Target, an FMN dependent NADH:quinone oxidoreductase from Bacillales: MSTLLYVTANPKAEQDSFSLSVARKFMNAYEKSNPEHRIIEVDLYQTQVPLLDRDVFNGWKKLQEGVSFTDLAADERSKLSFMNALLEQFVSADKYVFVTPMWNFGLPAIMKAYIDNVCIADKTFRYTENGPVGLLSGRKALHIQARGGIYSEGPLGDKELGDRYLRTVLSFMGISDVASIYVEGMGQLPSETERIRARSIAAAEQMALVY

Starting design, a 72-residue minibinder: MTEEERREERVRQLETFADRFIPIFKSLGGKRINFTEMEREFRRAAKEGDFEAFFRLVDKYFEKLQRGRRRR

Backbone model:
Amino acid sequence: MSTLLYVTANPKAEQDSFSLSVARKFMNAYEKSNPEHRIIEVDLYQTQVPLLDRDVFNGWKKLQEGVSFTDLAADERSKLSFMNALLEQFVSADKYVFVTPMWNFGLPAIMKAYIDNVCIADKTFRYTENGPVGLLSGRKALHIQARGGIYSEGPLGDKELGDRYLRTVLSFMGISDVASIYVEGMGQLPSETERIRARSIAAAEQMALVY
Amino acid sequence: MTEEERREERVRQLETFADRFIPIFKSLGGKRINFTEMEREFRRAAKEGDFEAFFRLVDKYFEKLQRGRRRR
């Protein structure tokens, strides 16, 4: 039995978002094909996602010095509790689906904050004498990303820094089997919007059959 | 603020924390964890505004999760 972690970083309602609506089609097809698999849905805009800040670094430093968790300051305990819960949730999954819009060539800020919570030494990667190694091998991920321009071909490709970043950090953690579905071009070619949507849904449903 | 108002604020803060934390923790699973009793314990500590008791429960349940994993 597999656990799929479905992480969305989009404040819009599903019917108002290309990435969320396509991702819902993927999830419906996946659940139909895998009725006994476990699904964990996480909306980052409805989740407490601590930023790495003074409380977090101070709490970590104190733990490293041998202070027990219960002796940390209240805000340190609060933030580290959420951080650890999100980390354990992330580590518990076998498959991942990330759903993002492209904002300013990259990922939404809250997705980066989430990544900071889960990219943790000795939990998702480890330092060795030969450099860092990822600890999450044998898992796979799918990124469903909406972007108004066309970045998968042509001159804008080097400006795409959201999917590229996500693939890099997932690979760093040992998740090297990363696929993407790009819902792209609706801003650049608005008359093609419904054709783009339909093609993206078909790709998502096809992917779900083998995911 | 009066002492009663400060206590009520602590209760509100812990209840908000519990509302957000408990679903994440339940999603982790764990054969050694009775989630009904866990939620009851967290809610009791929150209603009492007892930050120390609340975060001792956080530590307790992460330890229980760790022990369950070492057996697998």

The site is mostly helical. Its centre is the target's Ser78, Ser81, Phe82 and Ala85, with Phe69, Thr70 and Arg77 toward one end and Glu88 and Gln89 toward the other. Arg38 and Ile40 on a strand, and a loop carrying Gln46 to Gln48, form a rim. The binder meets this surface with helix 1, the loop after it, and helix 3. Every structure and outcome here is computed by structure prediction, and none is measured. Each variant is compared with the parent sequence, meaning the best design up to that point.

What does F62E, in the binder's helix 3, do?

Result: Predicted binding is greatly reduced, and the parent sequence stays. Phe62 rests against the target's Asn84 and Ala85, whereas the glutamate variant cannot be placed reliably on the target. The likely cost is exchanging a nonpolar ring for a charge that prefers water, close to the target's acidic Glu88.

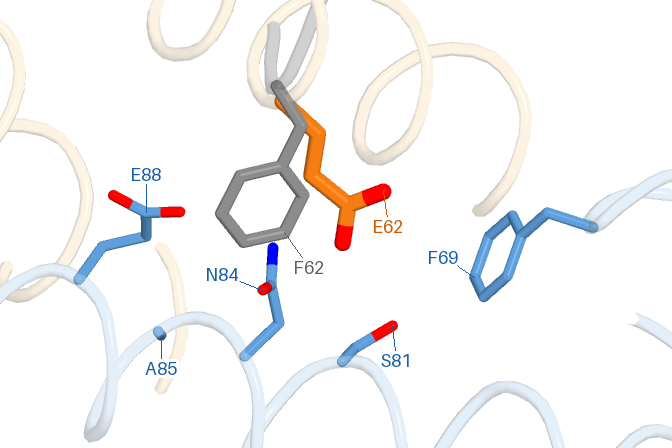
F62E laid onto the parent's pose, with the old side chain in gray, the new one in orange, and target Phe69, Ser81, Asn84, Ala85 and Glu88 in blue. Dashes in these pictures mark polar contacts in a single prediction; the description keeps to bonds found in a majority of the models.

How does G29N, in the loop after helix 1, fare?

Result: The modelled interaction gets stronger, and Asn29 is carried forward. Gly29 only grazes the target's Arg38, while asparagine has a side chain to lay against it. The binder's Leu65 also gains a contact with target Glu88, so the benefit may come partly from a shift in the overall fit.

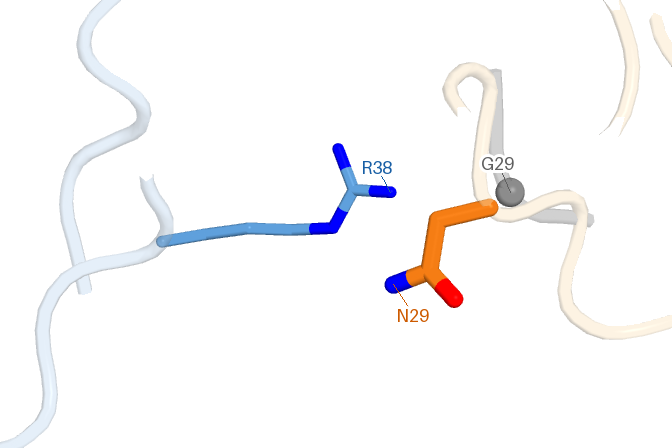
G29N beside target Arg38.

What about the neighbouring replacement L28M?

Result: It is expected to help, and Met28 joins the parent sequence. Methionine lies against the target's Glu88 and Gln89 just as leucine does, and the binder's Ile24 now reaches Gln89 too. Both target residues have carbon stems that a nonpolar side chain can cover, but the unchanged partners do not explain why methionine does better.

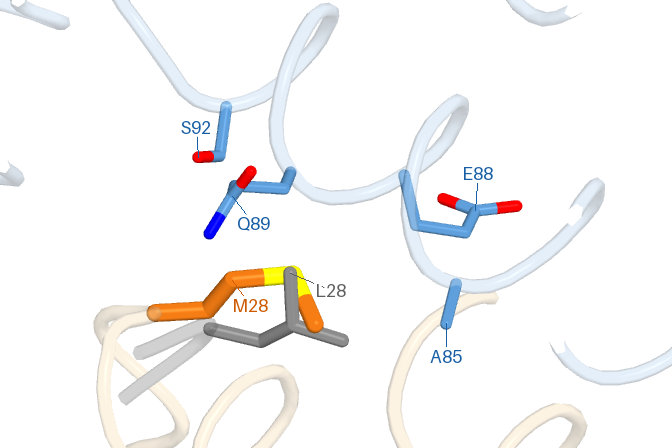
L28M with target Ala85, Glu88, Gln89 and Ser92.

What follows from D59Q in helix 3?

Result: The modelled interaction gets much weaker, so Asp59 is kept. The aspartate sits against the target's Phe69, and with glutamine there is no trustworthy model of the complex. The replacement removes a charge and lengthens the side chain, but that contact with Phe69 does not explain so large a drop.

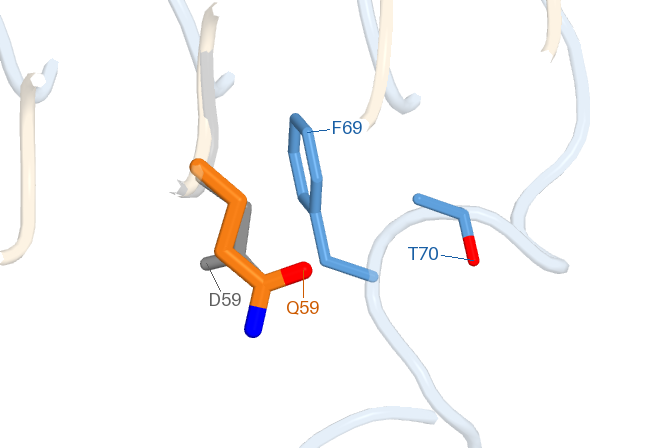
D59Q overlaid on the parent's pose, near target Phe69 and Thr70.

How does the design respond to F17N in helix 1?

Result: Predicted binding falls sharply, and Phe17 stays. Its ring covers the target's Ser78 and Phe82, while the asparagine variant finds no dependable binding position. A small polar amide offers much less nonpolar surface, which this particular parent sequence may rely on.

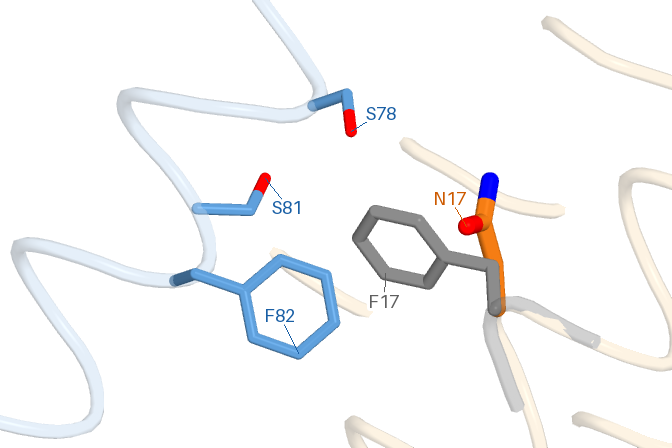
F17N superimposed on the parent's pose, with target Ser78, Ser81 and Phe82.

What is the effect of Q66R, toward the end of helix 3?

Result: This is expected to hurt badly, and the parent sequence is unchanged. Gln66 hydrogen bonds to the target's Glu88. Arginine might seem a natural partner for that acid, but here it loses the bond and lies near the target's Lys123, another positive charge. The binder's Arg56 also loses its contact with target Thr70. Repulsion with no compensating bond is a plausible cause.

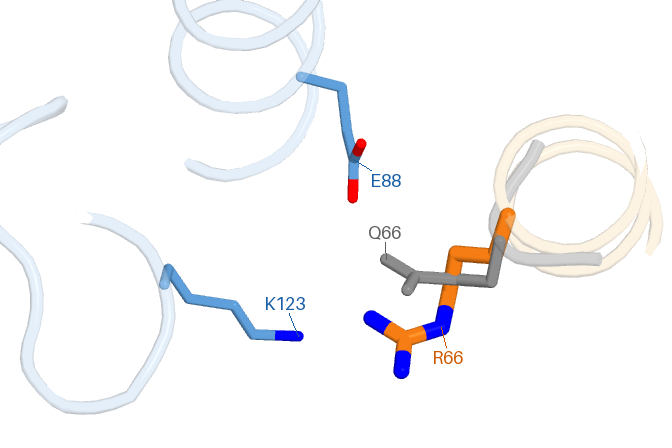
Q66R with target Glu88 and Lys123.

What happens with F21Y in helix 1?

Result: Predicted binding is far lower, so Phe21 remains. It sits at the centre of the site, on the target's Ser81, Phe82 and Ala85. Tyrosine adds only a hydroxyl, yet the variant's placement becomes uncertain. The space may be too snug for an extra atom, especially a polar one needing a hydrogen bond partner.

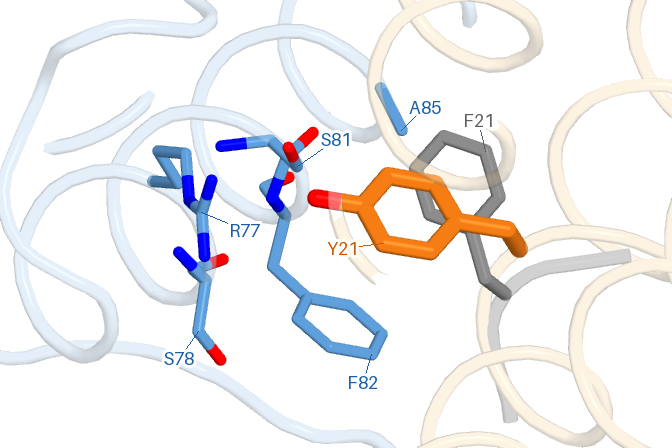
F21Y laid onto the parent's pose, among target Arg77, Ser78, Ser81, Phe82 and Ala85.

How do N29W in the loop and R69N in helix 3 fare together?

Result: The modelled interaction becomes much weaker, and neither replacement is kept. In this parent sequence, Asn29 only brushes the target's Arg38, and Arg69 forms a salt bridge with target Glu88. The variant yields no reliable complex. Asparagine cannot keep the charge pair, and tryptophan may crowd the loop, but their separate effects are unknown.

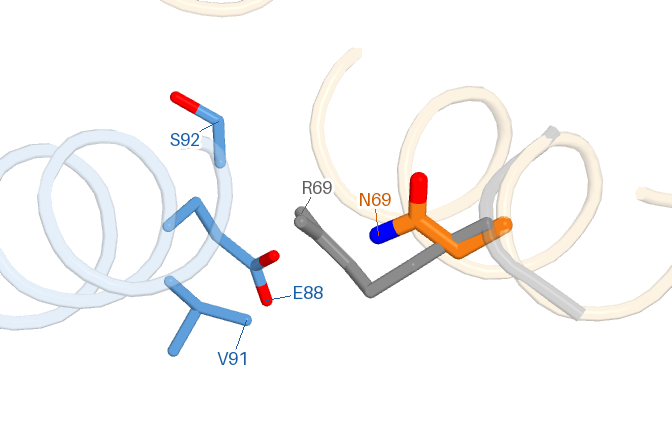
R69N overlaid on the parent's pose, with target Glu88, Val91 and Ser92.

What comes of pairing M28I in the loop with F62L in helix 3?

Result: Predicted binding is improved, and both replacements are carried forward. Ile28 keeps methionine's contacts with the target's Glu88 and Gln89. Phe62 by now touches target Ser81, Asn84, Ala85 and Glu88, while the smaller Leu62 touches just Asn84 and Ala85. Other binder residues make new contacts: Phe25 with Ala85, Val58 with Ser81, and Gln66 with Glu88. The pair may let the helices settle more closely, though neither replacement can be credited alone.

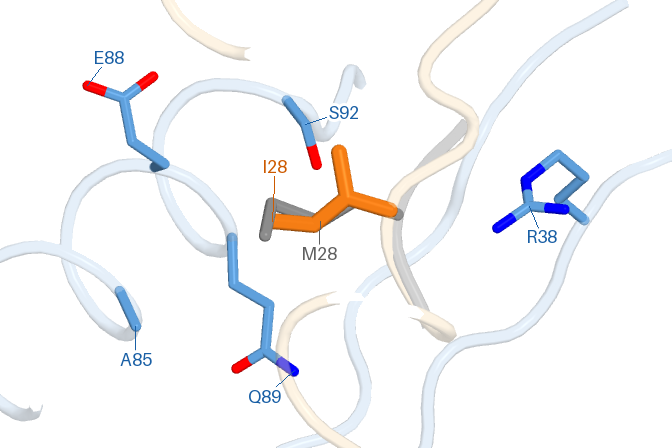
M28I with target Arg38, Ala85, Glu88, Gln89 and Ser92.

What does R20Q in helix 1 do?

Result: The modelled interaction gets stronger, and Gln20 enters the parent sequence. Arg20 at this stage only leans on the target's Phe82. Glutamine keeps that contact, lies against target Thr47 and Gln48, and hydrogen bonds to the backbone of Gln46 and Gln48. Its amide can both donate and accept hydrogen bonds, which probably suits the exposed backbone of this loop.

Contacts shift elsewhere too. The binder's Glu52 regains the starting design's salt bridge with target Arg77, and Phe55 moves from target Phe69 to Ser78 and Ser81. Binder Ile24 and Phe25 lose touch with Phe82 and Ala85, respectively.

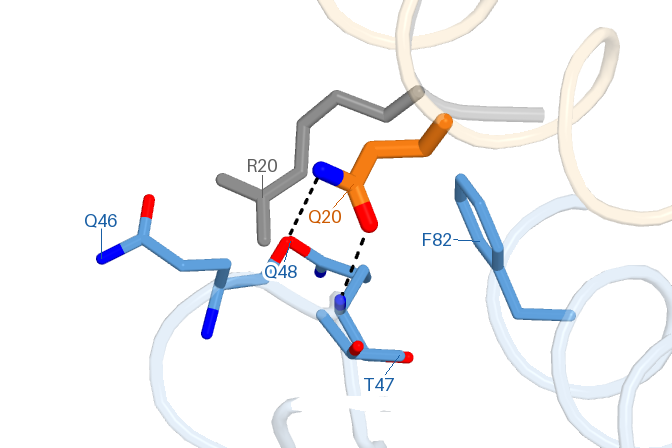
R20Q with target Gln46, Thr47, Gln48 and Phe82.

How does L62V in helix 3 compare?

Result: It is expected to hurt a great deal, so Leu62 is retained. Leucine now spans the target's Asn84, Ala85 and Glu88, and the valine variant has no convincing placement. Valine is also nonpolar, but it is shorter and less favourable in a helix. Taken with F62E, this suggests that the position needs both nonpolar character and enough reach.

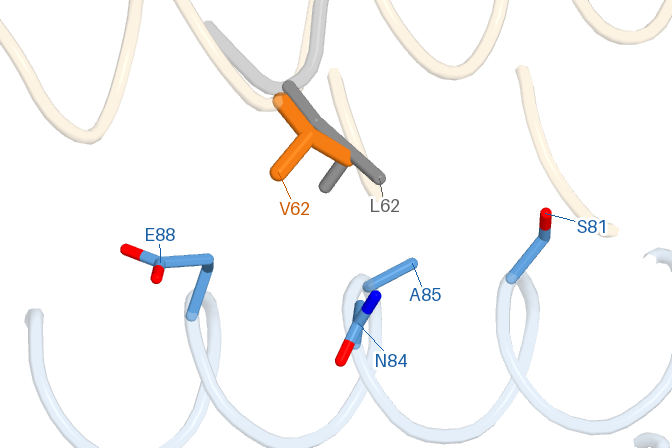
L62V with target Ser81, Asn84, Ala85 and Glu88.

What about F21W in helix 1?

Result: Predicted binding drops steeply, and Phe21 stays. Its contacts with the target's Ser81, Phe82 and Ala85 give way to a complex that cannot be modelled with confidence. Tryptophan, like tyrosine, is larger than phenylalanine and carries a polar group, so both outcomes point to a tight, nonpolar space.

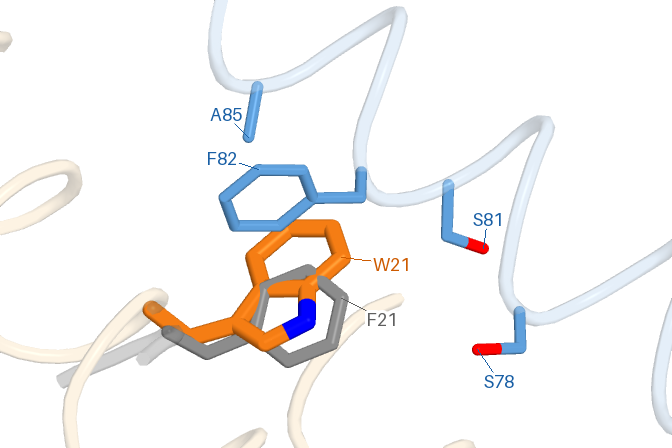
F21W among target Ser78, Ser81, Phe82 and Ala85.

What does F17N do in the current parent sequence?

Result: Predicted binding is essentially unchanged, and Phe17 is kept. Asn17 loses the ring's contact with the target's Phe82 and scarcely reaches Ser78, while the binder's Ile24 returns to Phe82. The same replacement was very costly before M28I, F62L and R20Q. The interface may now have enough support elsewhere to spare this ring.

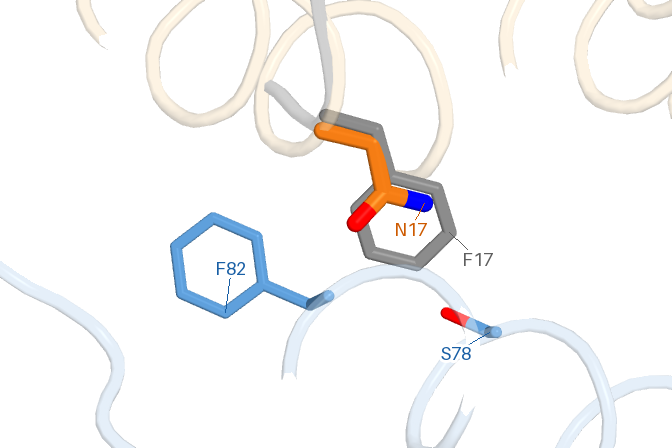
F17N with target Ser78 and Phe82.

What is the effect of E52Q in helix 3?

Result: The modelled interaction gets weaker, so Glu52 remains. Glutamate forms a salt bridge with the target's Arg77, whereas glutamine instead hydrogen bonds to the backbone of target Thr70. The two side chains are nearly the same size, which suggests that the negative charge matters and that the new bond does not repay its loss.

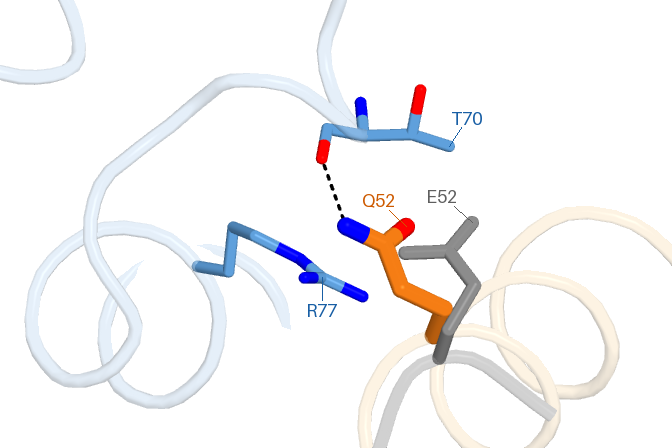
E52Q with target Thr70 and Arg77.

How do D59Q and Q66R fare when combined in helix 3?

Result: Predicted binding stays about level, and the parent sequence is retained. Asp59 now has a salt bridge with the target's Arg77, which Gln59 gives up for contact with target Phe69. The binder's Phe55 also leaves Arg77. Arg66 still lies near target Lys123, but this time it stays against Glu88 and turns glutamine's hydrogen bond into a salt bridge.

One charge pair may offset the loss of the other. Each replacement alone was strongly unfavourable in an earlier parent sequence, and these variants cannot separate the effect of pairing them from that of the changed background.

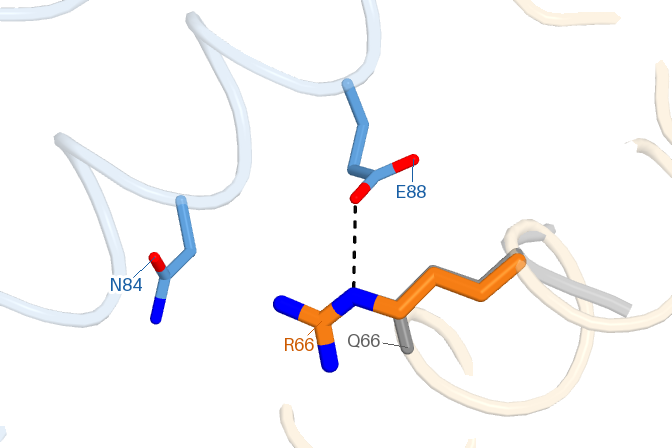
Q66R with target Asn84 and Glu88.

What happens with Q66N in helix 3?

Result: Predicted binding is reduced, and Gln66 stays. Glutamine both lies against the target's Glu88 and hydrogen bonds to it, while asparagine hardly makes contact. The binder's Asp59 gains a contact with target Phe69, apparently too little to compensate. The same amide on a stem one carbon shorter seems unable to bridge the gap.

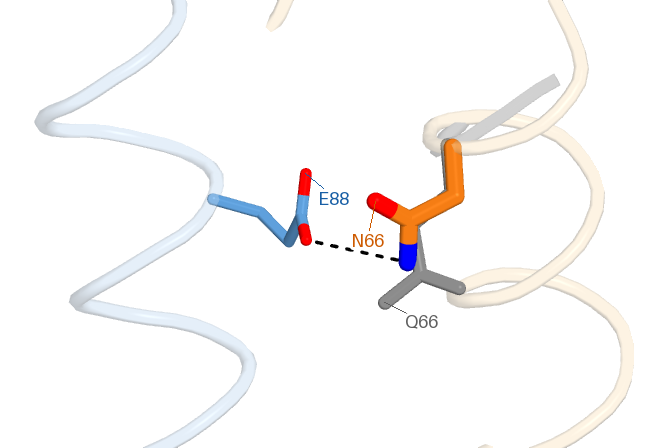
Q66N beside target Glu88.

The best design overall differs from the start by R20Q, L28I, G29N and F62L. Its predicted binding is greatly improved, and its interface is modelled with confidence.

Final design: MTEEERREERVRQLETFADQFIPIFKSINGKRINFTEMEREFRRAAKEGDFEAFFRLVDKYLEKLQRGRRRR

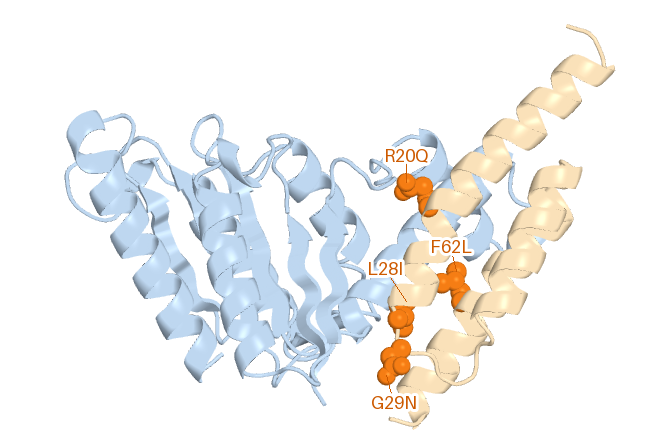
The whole final complex, with the target in pale blue, the binder in pale orange, and side chains that differ from the start as orange spheres.

For this target, the predictions favor a closely fitted nonpolar centre. That means binder Phe21 on target Ser81, Phe82 and Ala85, and a side chain with the reach of Leu62 over Asn84 and Ala85. Binder Ile24, Ile28 and Phe55 extend this cover, and Phe17 adds support that matters less in the improved background.

Around the centre, the predictions favor polar side chains matched in length and charge: binder Gln20 for the backbone of target Gln46 and Gln48, Asn29 beside Arg38, and Gln66 reaching Glu88. Binder Glu52 and Asp59 pair with target Arg77, and Arg69 pairs with Glu88, although Arg69 is never replaced on its own.

The changes they disfavor are larger or more polar rings at binder position 21, an acid or a short side chain at 62, loss of the charge at 52, and a shorter amide at 66. A positive charge at 66 is also risky, since it lies near target Lys123 and may need a salt bridge to Glu88 to be tolerated.